# Interface mutations in a minibinder against archaeal ribosomal protein eL30

The target was eL30, a protein of the archaeal large ribosomal subunit. Its binding site centred on a loop bearing consecutive proline, phenylalanine and valine residues, a hydrophobic patch with charged side chains nearby.

Target sequence: MNLDKSIRSAVDSGNVVLGTKETLNRVMTGDAKYIVVAENCEENAKEDLRRYAEISGLDVQEYNGSSVELGEVCGKPFVVSMLAVLEGADSKSEKPGKK

Starting 67-residue minibinder: QSLREEVRFYYSEFLKEFAKKAGGKLDEFREDAKEMLEFLLENIGDGDDVEKVVKESFSIIMKMIFQ

The predicted pose of the binder on its target:
Amino acid sequence: MNLDKSIRSAVDSGNVVLGTKETLNRVMTGDAKYIVVAENCEENAKEDLRRYAEISGLDVQEYNGSSVELGEVCGKPFVVSMLAVLEGADSKSEKPGKK
Amino acid sequence: QSLREEVRFYYSEFLKEFAKKAGGKLDEFREDAKEMLEFLLENIGDGDDVEKVVKESFSIIMKMIFQ
Repeated sequence: MNLDKSIRSAVDSGNVVLGTKETLNRVMTGDAKYIVVAENCEENAKEDLRRYAEISGLDVQEYNGSSVELGEVCGKPFVVSMLAVLEGADSKSEKPGKK
Repeated sequence: QSLREEVRFYYSEFLKEFAKKAGGKLDEFREDAKEMLEFLLENIGDGDDVEKVVKESFSIIMKMIFQ
């Protein structure tokens, strides 16, 4: 699954936080699985992210596109410079409804 | 708080301009614009170019409602 599809799947399942402020806060709480950063993310925010991610041991993935493109991938009506995919991202629809 | 004031200012200016282009999708436009405003008020930072961020977000909205 490519990064775009992984991001959109996480957004659709509600397993993300979007935006620089929310992402940095979530990195500090330790619930994040990995971080995605747009190419044009502001440099001071990137420096803060690198510092927090090193302390927390989190993987940071640089998205090959701008915050406009990242917002579009998320299906959101706004630019997204940074997002965190949360620990529950792979566990969608745990209730199959059969039994 | 001056960043939030800038967000509201540019939101108001661009909302009027882009609403003229929404045509029959004005309800969809207004809902997306509201979601965008709520997001930006919580997430705008000192390093952001507020005018550019608001304008580009409205451009995404226009792409979404006319796709």

In the binder's second helix, Asp32, Glu35 and Met36 lay against target Pro77, while Phe39 covered target Leu18, Gly19 and Phe78. The third helix engaged the loop from target Lys76 to Val79, along with target Val68 and Glu72. All structures and outcomes came from computational prediction, with no laboratory measurement. Each variant was compared with the parent sequence, the best design at that point.

## M36A+F39P

Binder Met36, which touched target Pro77 and Phe78, became alanine, and Phe39, against target Leu18, Gly19 and Phe78, became proline. The pair was expected to weaken the complex greatly. No reliable binding arrangement emerged. Both mutations removed hydrophobic bulk, and proline may also have distorted the second helix.

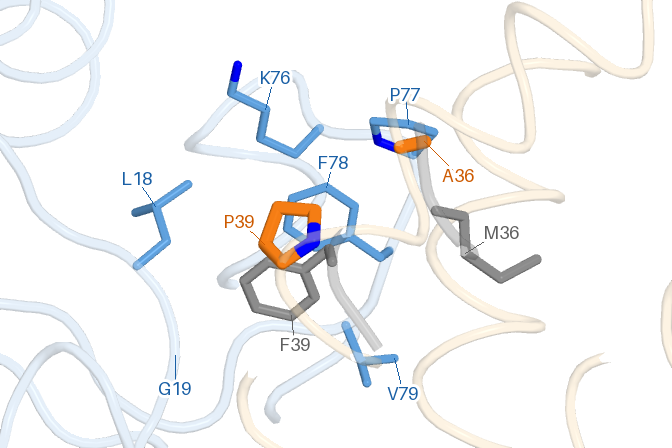
F39P and M36A are overlaid on the parent pose, with old side chains gray, new ones orange and target residues, including Leu18, Pro77 and Phe78, blue. Throughout, dashed lines are the polar contacts of just the one model drawn; the text counts only contacts that most of the models share.

## F39Y+I61L

Binder Phe39 gained a hydroxyl group beside target Leu18, Gly19 and Phe78, and Ile61, on target Pro77, became leucine. This variant was predicted to bind worse. Both new residues kept their partners, but binder Met36 lost target Phe78 and binder Ile60 lost target Pro77. These conservative changes may therefore have disturbed neighbouring packing.

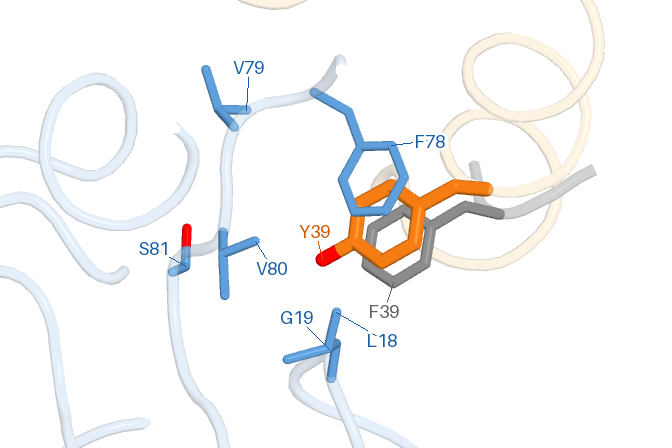
F39Y is shown with target Leu18, Gly19 and Phe78.

## E28I+F39Y+S57N

F39Y recurred with mutations of binder Glu28, which had no stable contact, and Ser57, which touched target Phe78 and hydrogen-bonded to the target Val79 backbone. Applied to the parent sequence, the set strongly disfavored predicted binding. The binder could not be placed with confidence. Asparagine may have been too large for serine's position against the backbone, although its effect was not isolated.

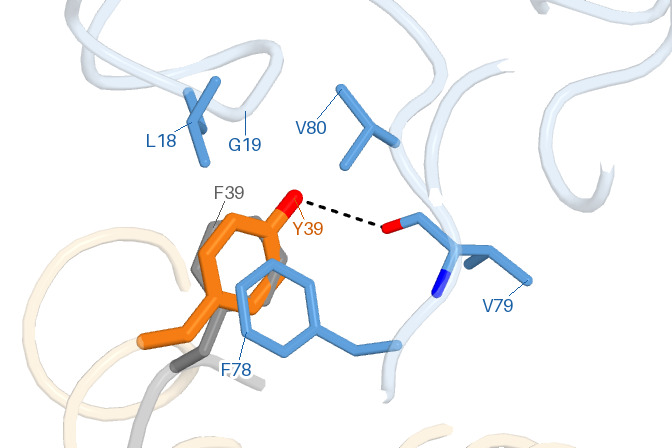
F39Y appears beside target Leu18, Gly19, Phe78 and Val79.

## G47D+I60T+M64P

Binder Gly47 only grazed target Glu42, whereas Ile60 contacted target Val68, Glu72 and Pro77 through Val79, and Met64 met target Lys76 and Pro77. The triple mutant was expected to bind far less avidly than the parent sequence. Its position on the target was uncertain. Threonine probably made a central contact too small and polar, and proline, lacking a backbone amide hydrogen, could have disrupted the third helix.

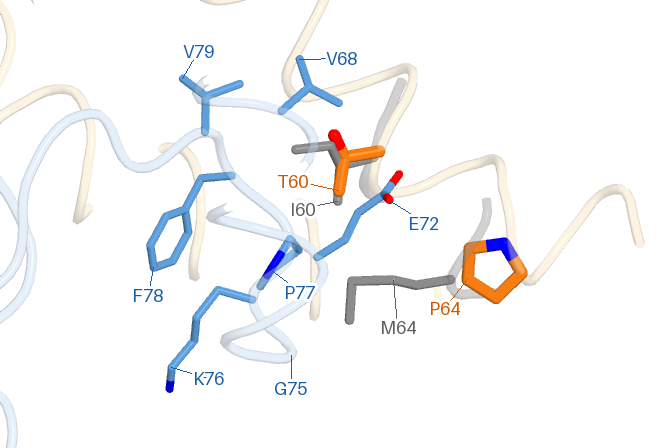
I60T and M64P are shown with target Val68, Glu72 and Lys76 through Val79.

## M36I+K63N+M64F

These mutations replaced binder Met36 and Met64, both on target Pro77, and Lys63, which formed a salt bridge with target Glu72. They were predicted to weaken the complex severely. No dependable pose was found. Asparagine removed the complementary charge, and branched or aromatic side chains may have fitted the loop less well than flexible methionine.

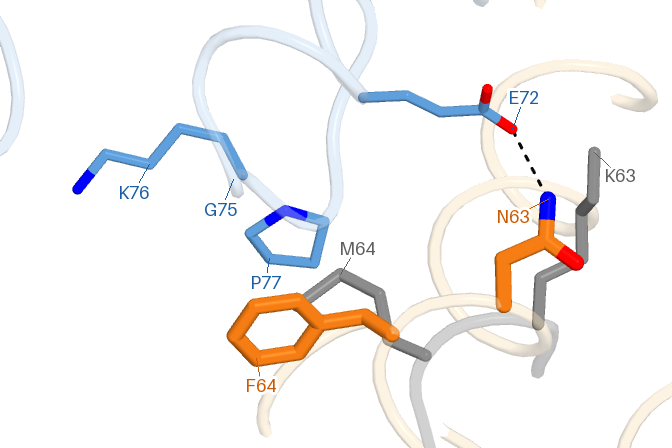
M64F and K63N appear with target Glu72, Lys76 and Pro77.

## A19G+D32L+D48E

Of the binder residues mutated here, Asp32 rested on target Pro77, while Ala19 and Asp48 had no persistent contact. The variant was predicted to bind better and became the parent sequence. Binder Leu32 still touched target Pro77, and the other two positions remained free. Leucine plausibly suited the nonpolar proline ring better than a carboxylate, which is costly to shield from water, but the accompanying mutations may have contributed.

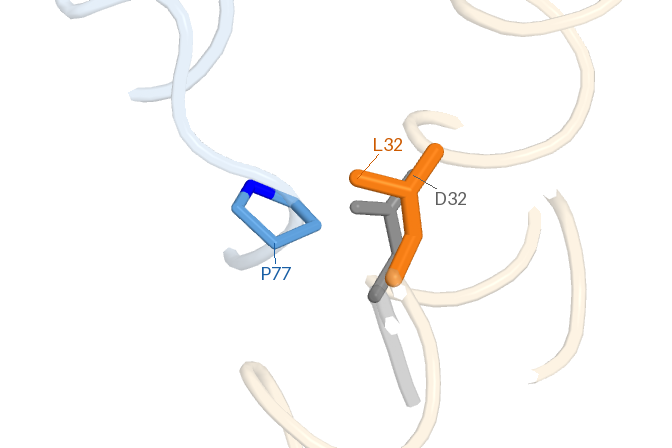
D32L is shown beside target Pro77.

## M36L+N43M+I60V

Binder Met36 and Ile60 both lay on target Pro77 and Phe78, while Asn43 made only marginal contact with target Leu18, Lys21 and Glu22. Together, their replacements strongly disfavored modelled binding. The complex had no well-defined arrangement. All the new side chains were hydrophobic, suggesting that length and shape mattered, or that the Asn43 amide was useful.

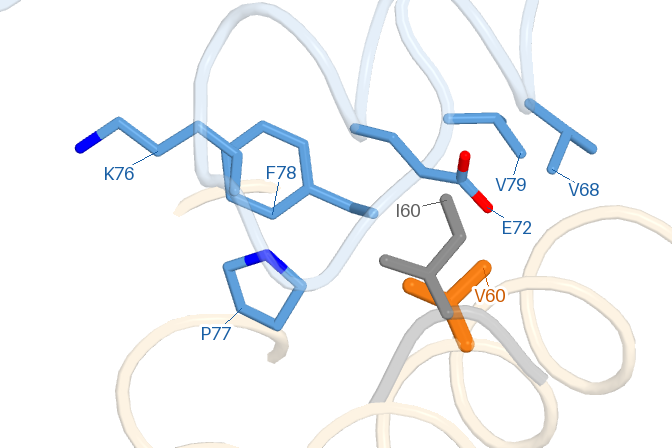
I60V appears among target Val68, Glu72, Pro77, Phe78 and Val79.

## L3R+L32Y+F39Y

Tyrosines replaced binder Leu32, on target Pro77, and Phe39, on target Leu18, Gly19 and Phe78, while the noncontacting Leu3 became arginine. The mutant was expected to bind about as avidly as the parent sequence, which was retained. Binder Tyr32 kept its proline contact, and Tyr39 touched target Leu18 and Phe78 while hydrogen-bonding to the target Gly19 backbone. Tyrosine thus seemed tolerable at both positions in this combination, though the added bond brought no net gain.

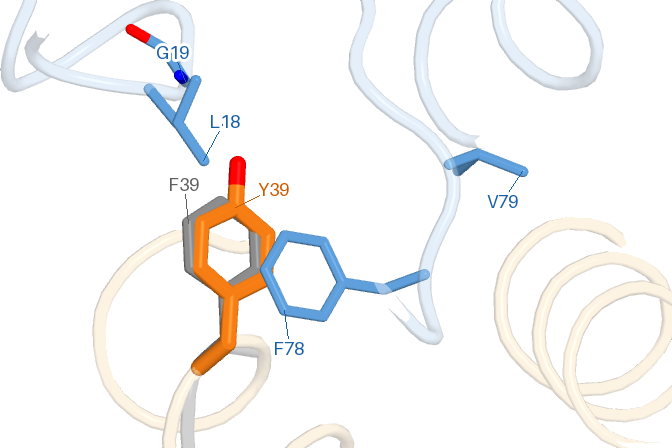
F39Y is drawn with target Leu18, Gly19, Phe78 and Val79.

## M36F+E56R

Binder Met36, against target Pro77 and Phe78, became phenylalanine, and Glu56, against target Val68, became arginine. A much weaker complex was predicted. No trustworthy contacts could be assigned. A rigid ring may have crowded the target loop, although the charge reversal could also have been responsible.

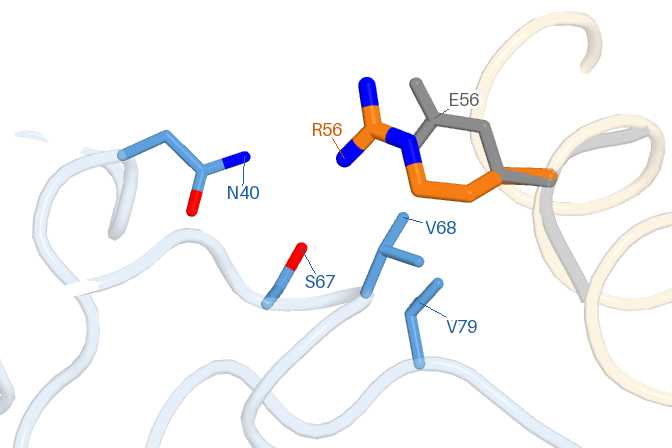
E56R is overlaid on the parent pose near target Asn40, Ser67, Val68 and Val79.

## N43F+E56Q

Binder Asn43 had brushed target Leu18, Lys21 and Glu22, and Glu56 had leaned on target Val68. The variant replacing both was predicted to bind far worse. Binder Phe43 reached target Glu22 and Gln56 stayed on target Val68, so the contacts did not readily explain the large decline. An aromatic ring may have suited this polar edge poorly, or the charge at position 56 may have mattered.

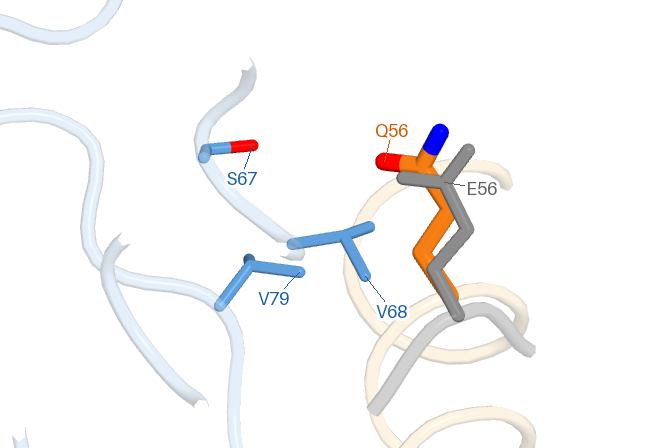
E56Q is shown with target Ser67, Val68 and Val79.

## V53K+K63A+M64E

In the binder's third helix, Val53 touched target Val79, Lys63 paired with target Glu72, and Met64 covered target Lys76 and Pro77. Introduced into the parent sequence, the mutations heavily disfavored computed binding. The binder found no convincing placement. Likely causes were the loss of the salt bridge and the introduction of charges at nonpolar contacts.

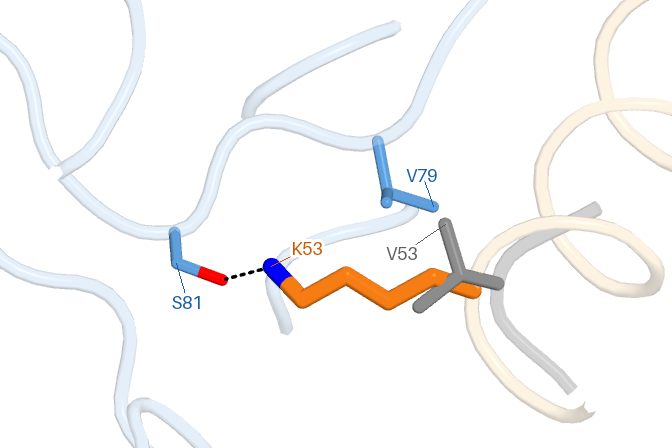
V53K appears beside target Val79 and Ser81.

## F39L+I60A+I61N

Binder Phe39 and Ile60 both contacted target Phe78, among other residues, and Ile61 touched target Pro77. The mutant was expected to bind much less avidly than the parent sequence. Its binding geometry was unresolved. Shrinking two hydrophobic side chains and making another polar probably removed much of the surface that fitted the loop.

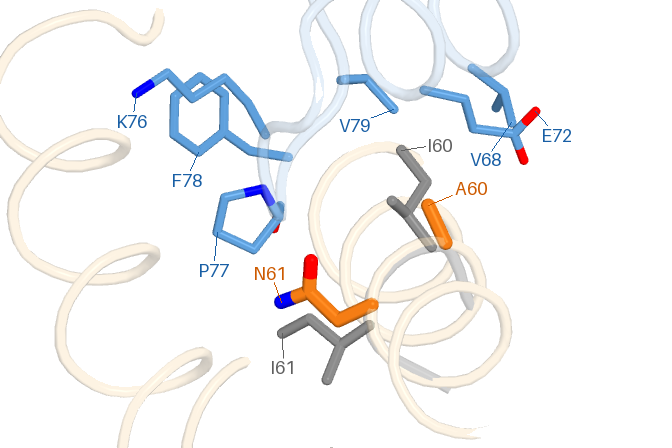
I60A and I61N are overlaid on the parent pose with target Val68, Pro77, Phe78 and Val79.

## E35D+F39H+V53L

Binder Glu35 formed a salt bridge with target Lys76 and touched Pro77, Phe39 covered target Leu18, Gly19 and Phe78, and Val53 met target Val79. Their mutation was expected to weaken the complex. The shorter Asp35 lost the salt bridge, His39 lost target Gly19, and Leu53 kept target Val79. Binder Glu42 also approached the like-charged target Glu22. Reduced packing and poorer charge pairing may have acted together.

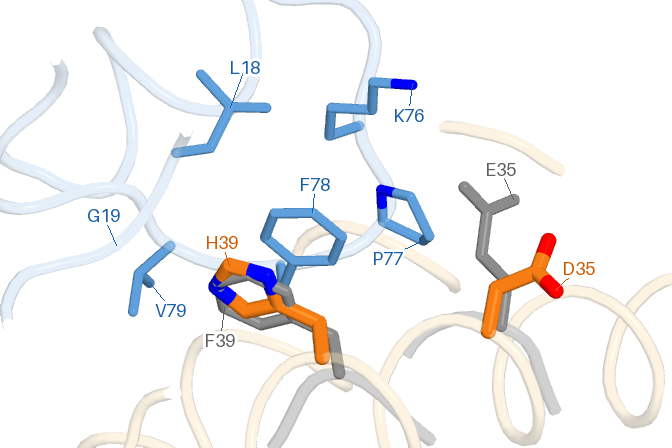
F39H and E35D are shown with target Leu18, Gly19, Lys76, Pro77 and Phe78.

## E6Q+G45V

Neither binder Glu6, in the first helix, nor Gly45, in the loop after the second, made lasting contact with the target. The variant was predicted to bind better, and both mutations were carried forward. Binder Val45 now lay against target Thr20 and Lys21, and binder Asn43 settled on target Gly19. Since Gln6 made no contact, valine's extension of the interface was the likelier explanation, though it was not tested alone.

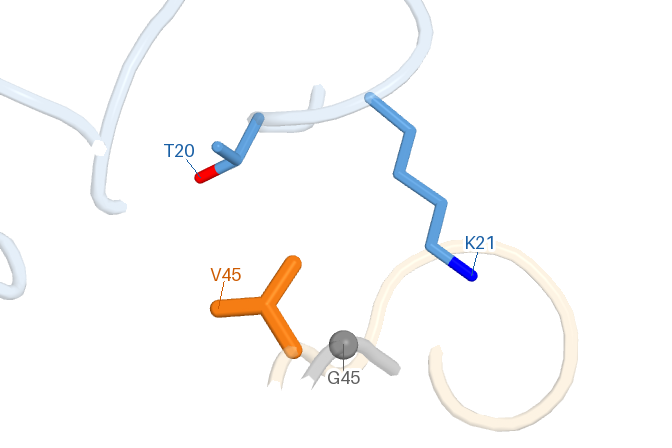
G45V appears with target Thr20 and Lys21.

## N43Q+V45Q+S57Y

Binder Asn43 touched target Gly19, Val45 touched target Thr20 and Lys21, and Ser57 bonded to the target Val79 backbone. Applied to the new parent sequence, these mutations strongly disfavored predicted binding. No reliable pose remained. Tyrosine, like asparagine earlier, may have overfilled position 57, while the glutamines could have disturbed the newly formed contacts.

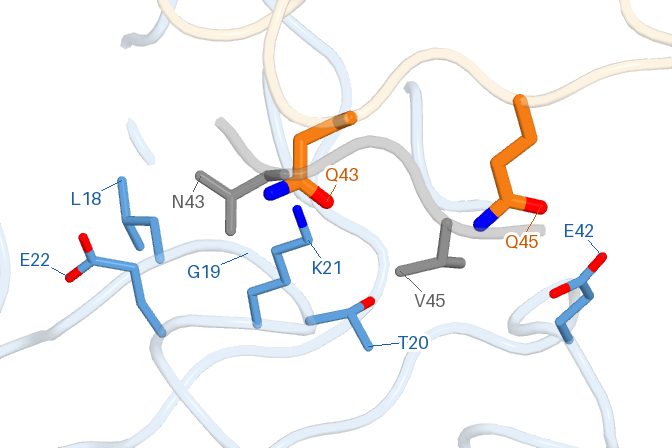
N43Q and V45Q are shown with target Leu18 through Glu22.

## Q1P+L40V

Binder Gln1, at the amino terminus, and Leu40, in the second helix, both lacked consistent target contacts. The mutant was expected to bind much as the parent sequence did and was not adopted. Neither new residue engaged the target. Binder Glu48 gained a contact with target Glu42, apparently of little net value.

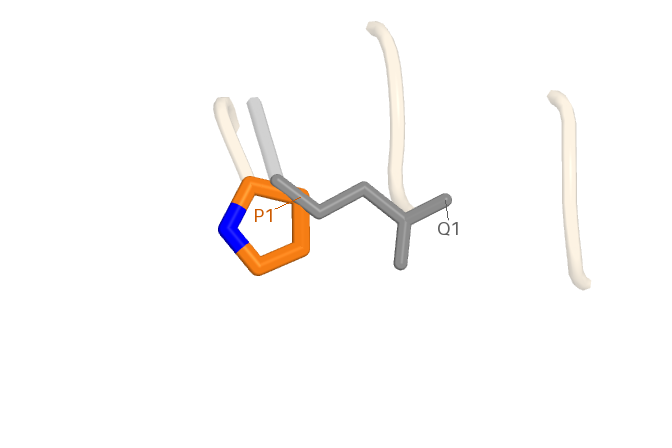
Q1P is shown with no target residue close enough to draw.

## V45E+I60K

Charged residues replaced binder Val45, on target Thr20 and Lys21, and Ile60, which spanned target Val68, Glu72 and the hydrophobic loop. The pair was predicted to weaken the complex greatly. The binder's placement became uncertain. Although each new charge had a potential partner nearby, the cost of burying it and losing nonpolar packing probably outweighed any attraction.

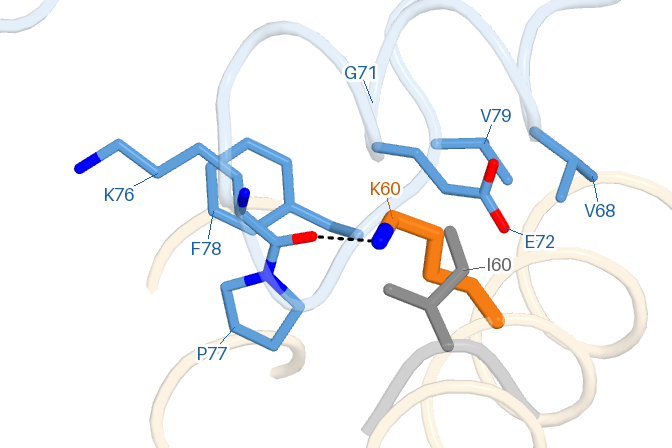
I60K appears among target Val68, Glu72, Pro77, Phe78 and Val79.

## F39Y+V53Y+I60M

This variant altered binder Phe39, on target Leu18, Gly19 and Phe78, Val53, on target Val79, and Ile60, at the centre of the patch. It was predicted to bind worse. Tyr39 kept its partners and Tyr53 added a hydrogen bond to target Ser81. Met60 gained target Gly71 but lost Pro77, as did binder Met36 in the latter case. Poorer coverage of that proline may have outweighed the new contacts.

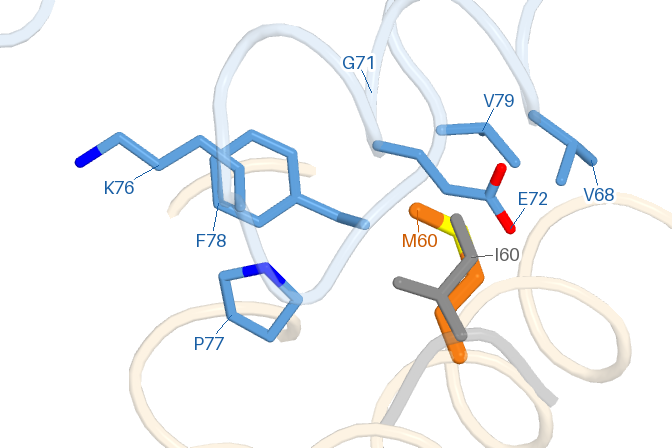
I60M is shown with target Val68, Gly71, Glu72 and Pro77 through Val79.

## K21L+L40V+V50P

Binder Lys21, Leu40 and Val50, one in each helix, had no stable target contacts. Applied to the parent sequence, their mutation favored predicted binding and was retained. The new residues also stayed off the target, but binder Asn43 gained a hydrogen bond to the target Thr20 backbone, and binder Glu48 touched target Glu42. Meanwhile, binder Glu35 lost its salt bridge with target Lys76, and binder Glu42 neared target Glu22.

These mixed changes did not clearly explain the gain. A subtle shift in the binder's helices was one possibility. L40V had brought no improvement alongside Q1P, which pointed toward K21L, V50P or the combination.

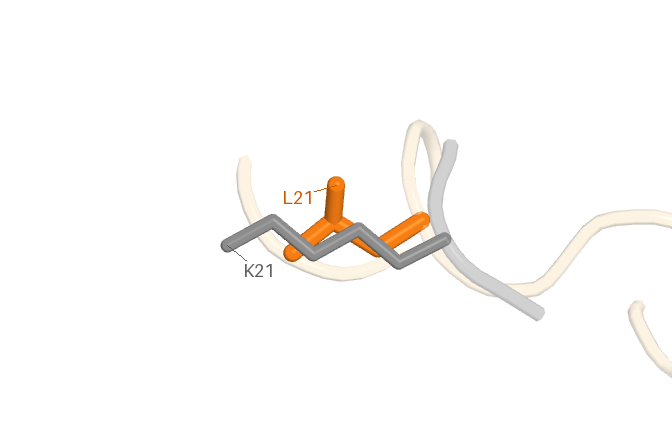
K21L is shown with no target residue within drawing distance.

## Final design and target preferences

The best design carried E6Q+A19G+K21L+D32L+L40V+G45V+D48E+V50P. It was predicted to bind far better than the starting design, with a confidently modelled interface.

Final sequence: QSLREQVRFYYSEFLKEFGKLAGGKLDEFRELAKEMLEFVLENIVDGEDPEKVVKESFSIIMKMIFQ

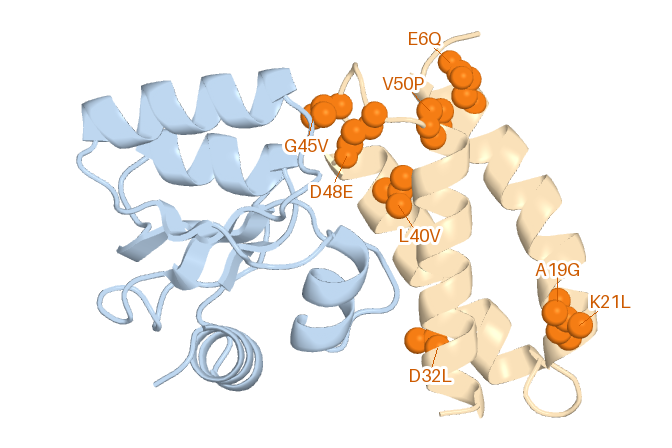
The final complex is shown with the target pale blue, the binder pale orange and the side chains that differ from the start as orange spheres.

The predictions favored closely fitted hydrophobic coverage of target Pro77, Phe78 and Val79. Binder Ile60 lay at the centre, supported by Met36, Ile61 and Met64, with leucine a suitable choice at position 32. Phenylalanine at position 39 extended this surface to target Leu18 and Gly19, and variants with tyrosine there were neutral at best. A small hydrophobic residue at position 45, reaching target Thr20 and Lys21, accompanied a further gain.

Around this core, the favored design kept compact polar side chains against the target backbone: binder Ser57 at target Val79, and binder Asn43 at target Thr20, Lys21 and Glu22. It also kept binder Glu56 beside target Val68 and binder Lys63 paired with target Glu72, whereas the salt bridge from binder Glu35 appeared dispensable.

Because mutations came in groups, individual preferences remained inferences. Overall, the predictions favored avoiding prolines at helical contact positions, charges at hydrophobic contacts, larger residues at binder positions 43 and 57, and even conservative reshaping of binder Met36 and Ile60.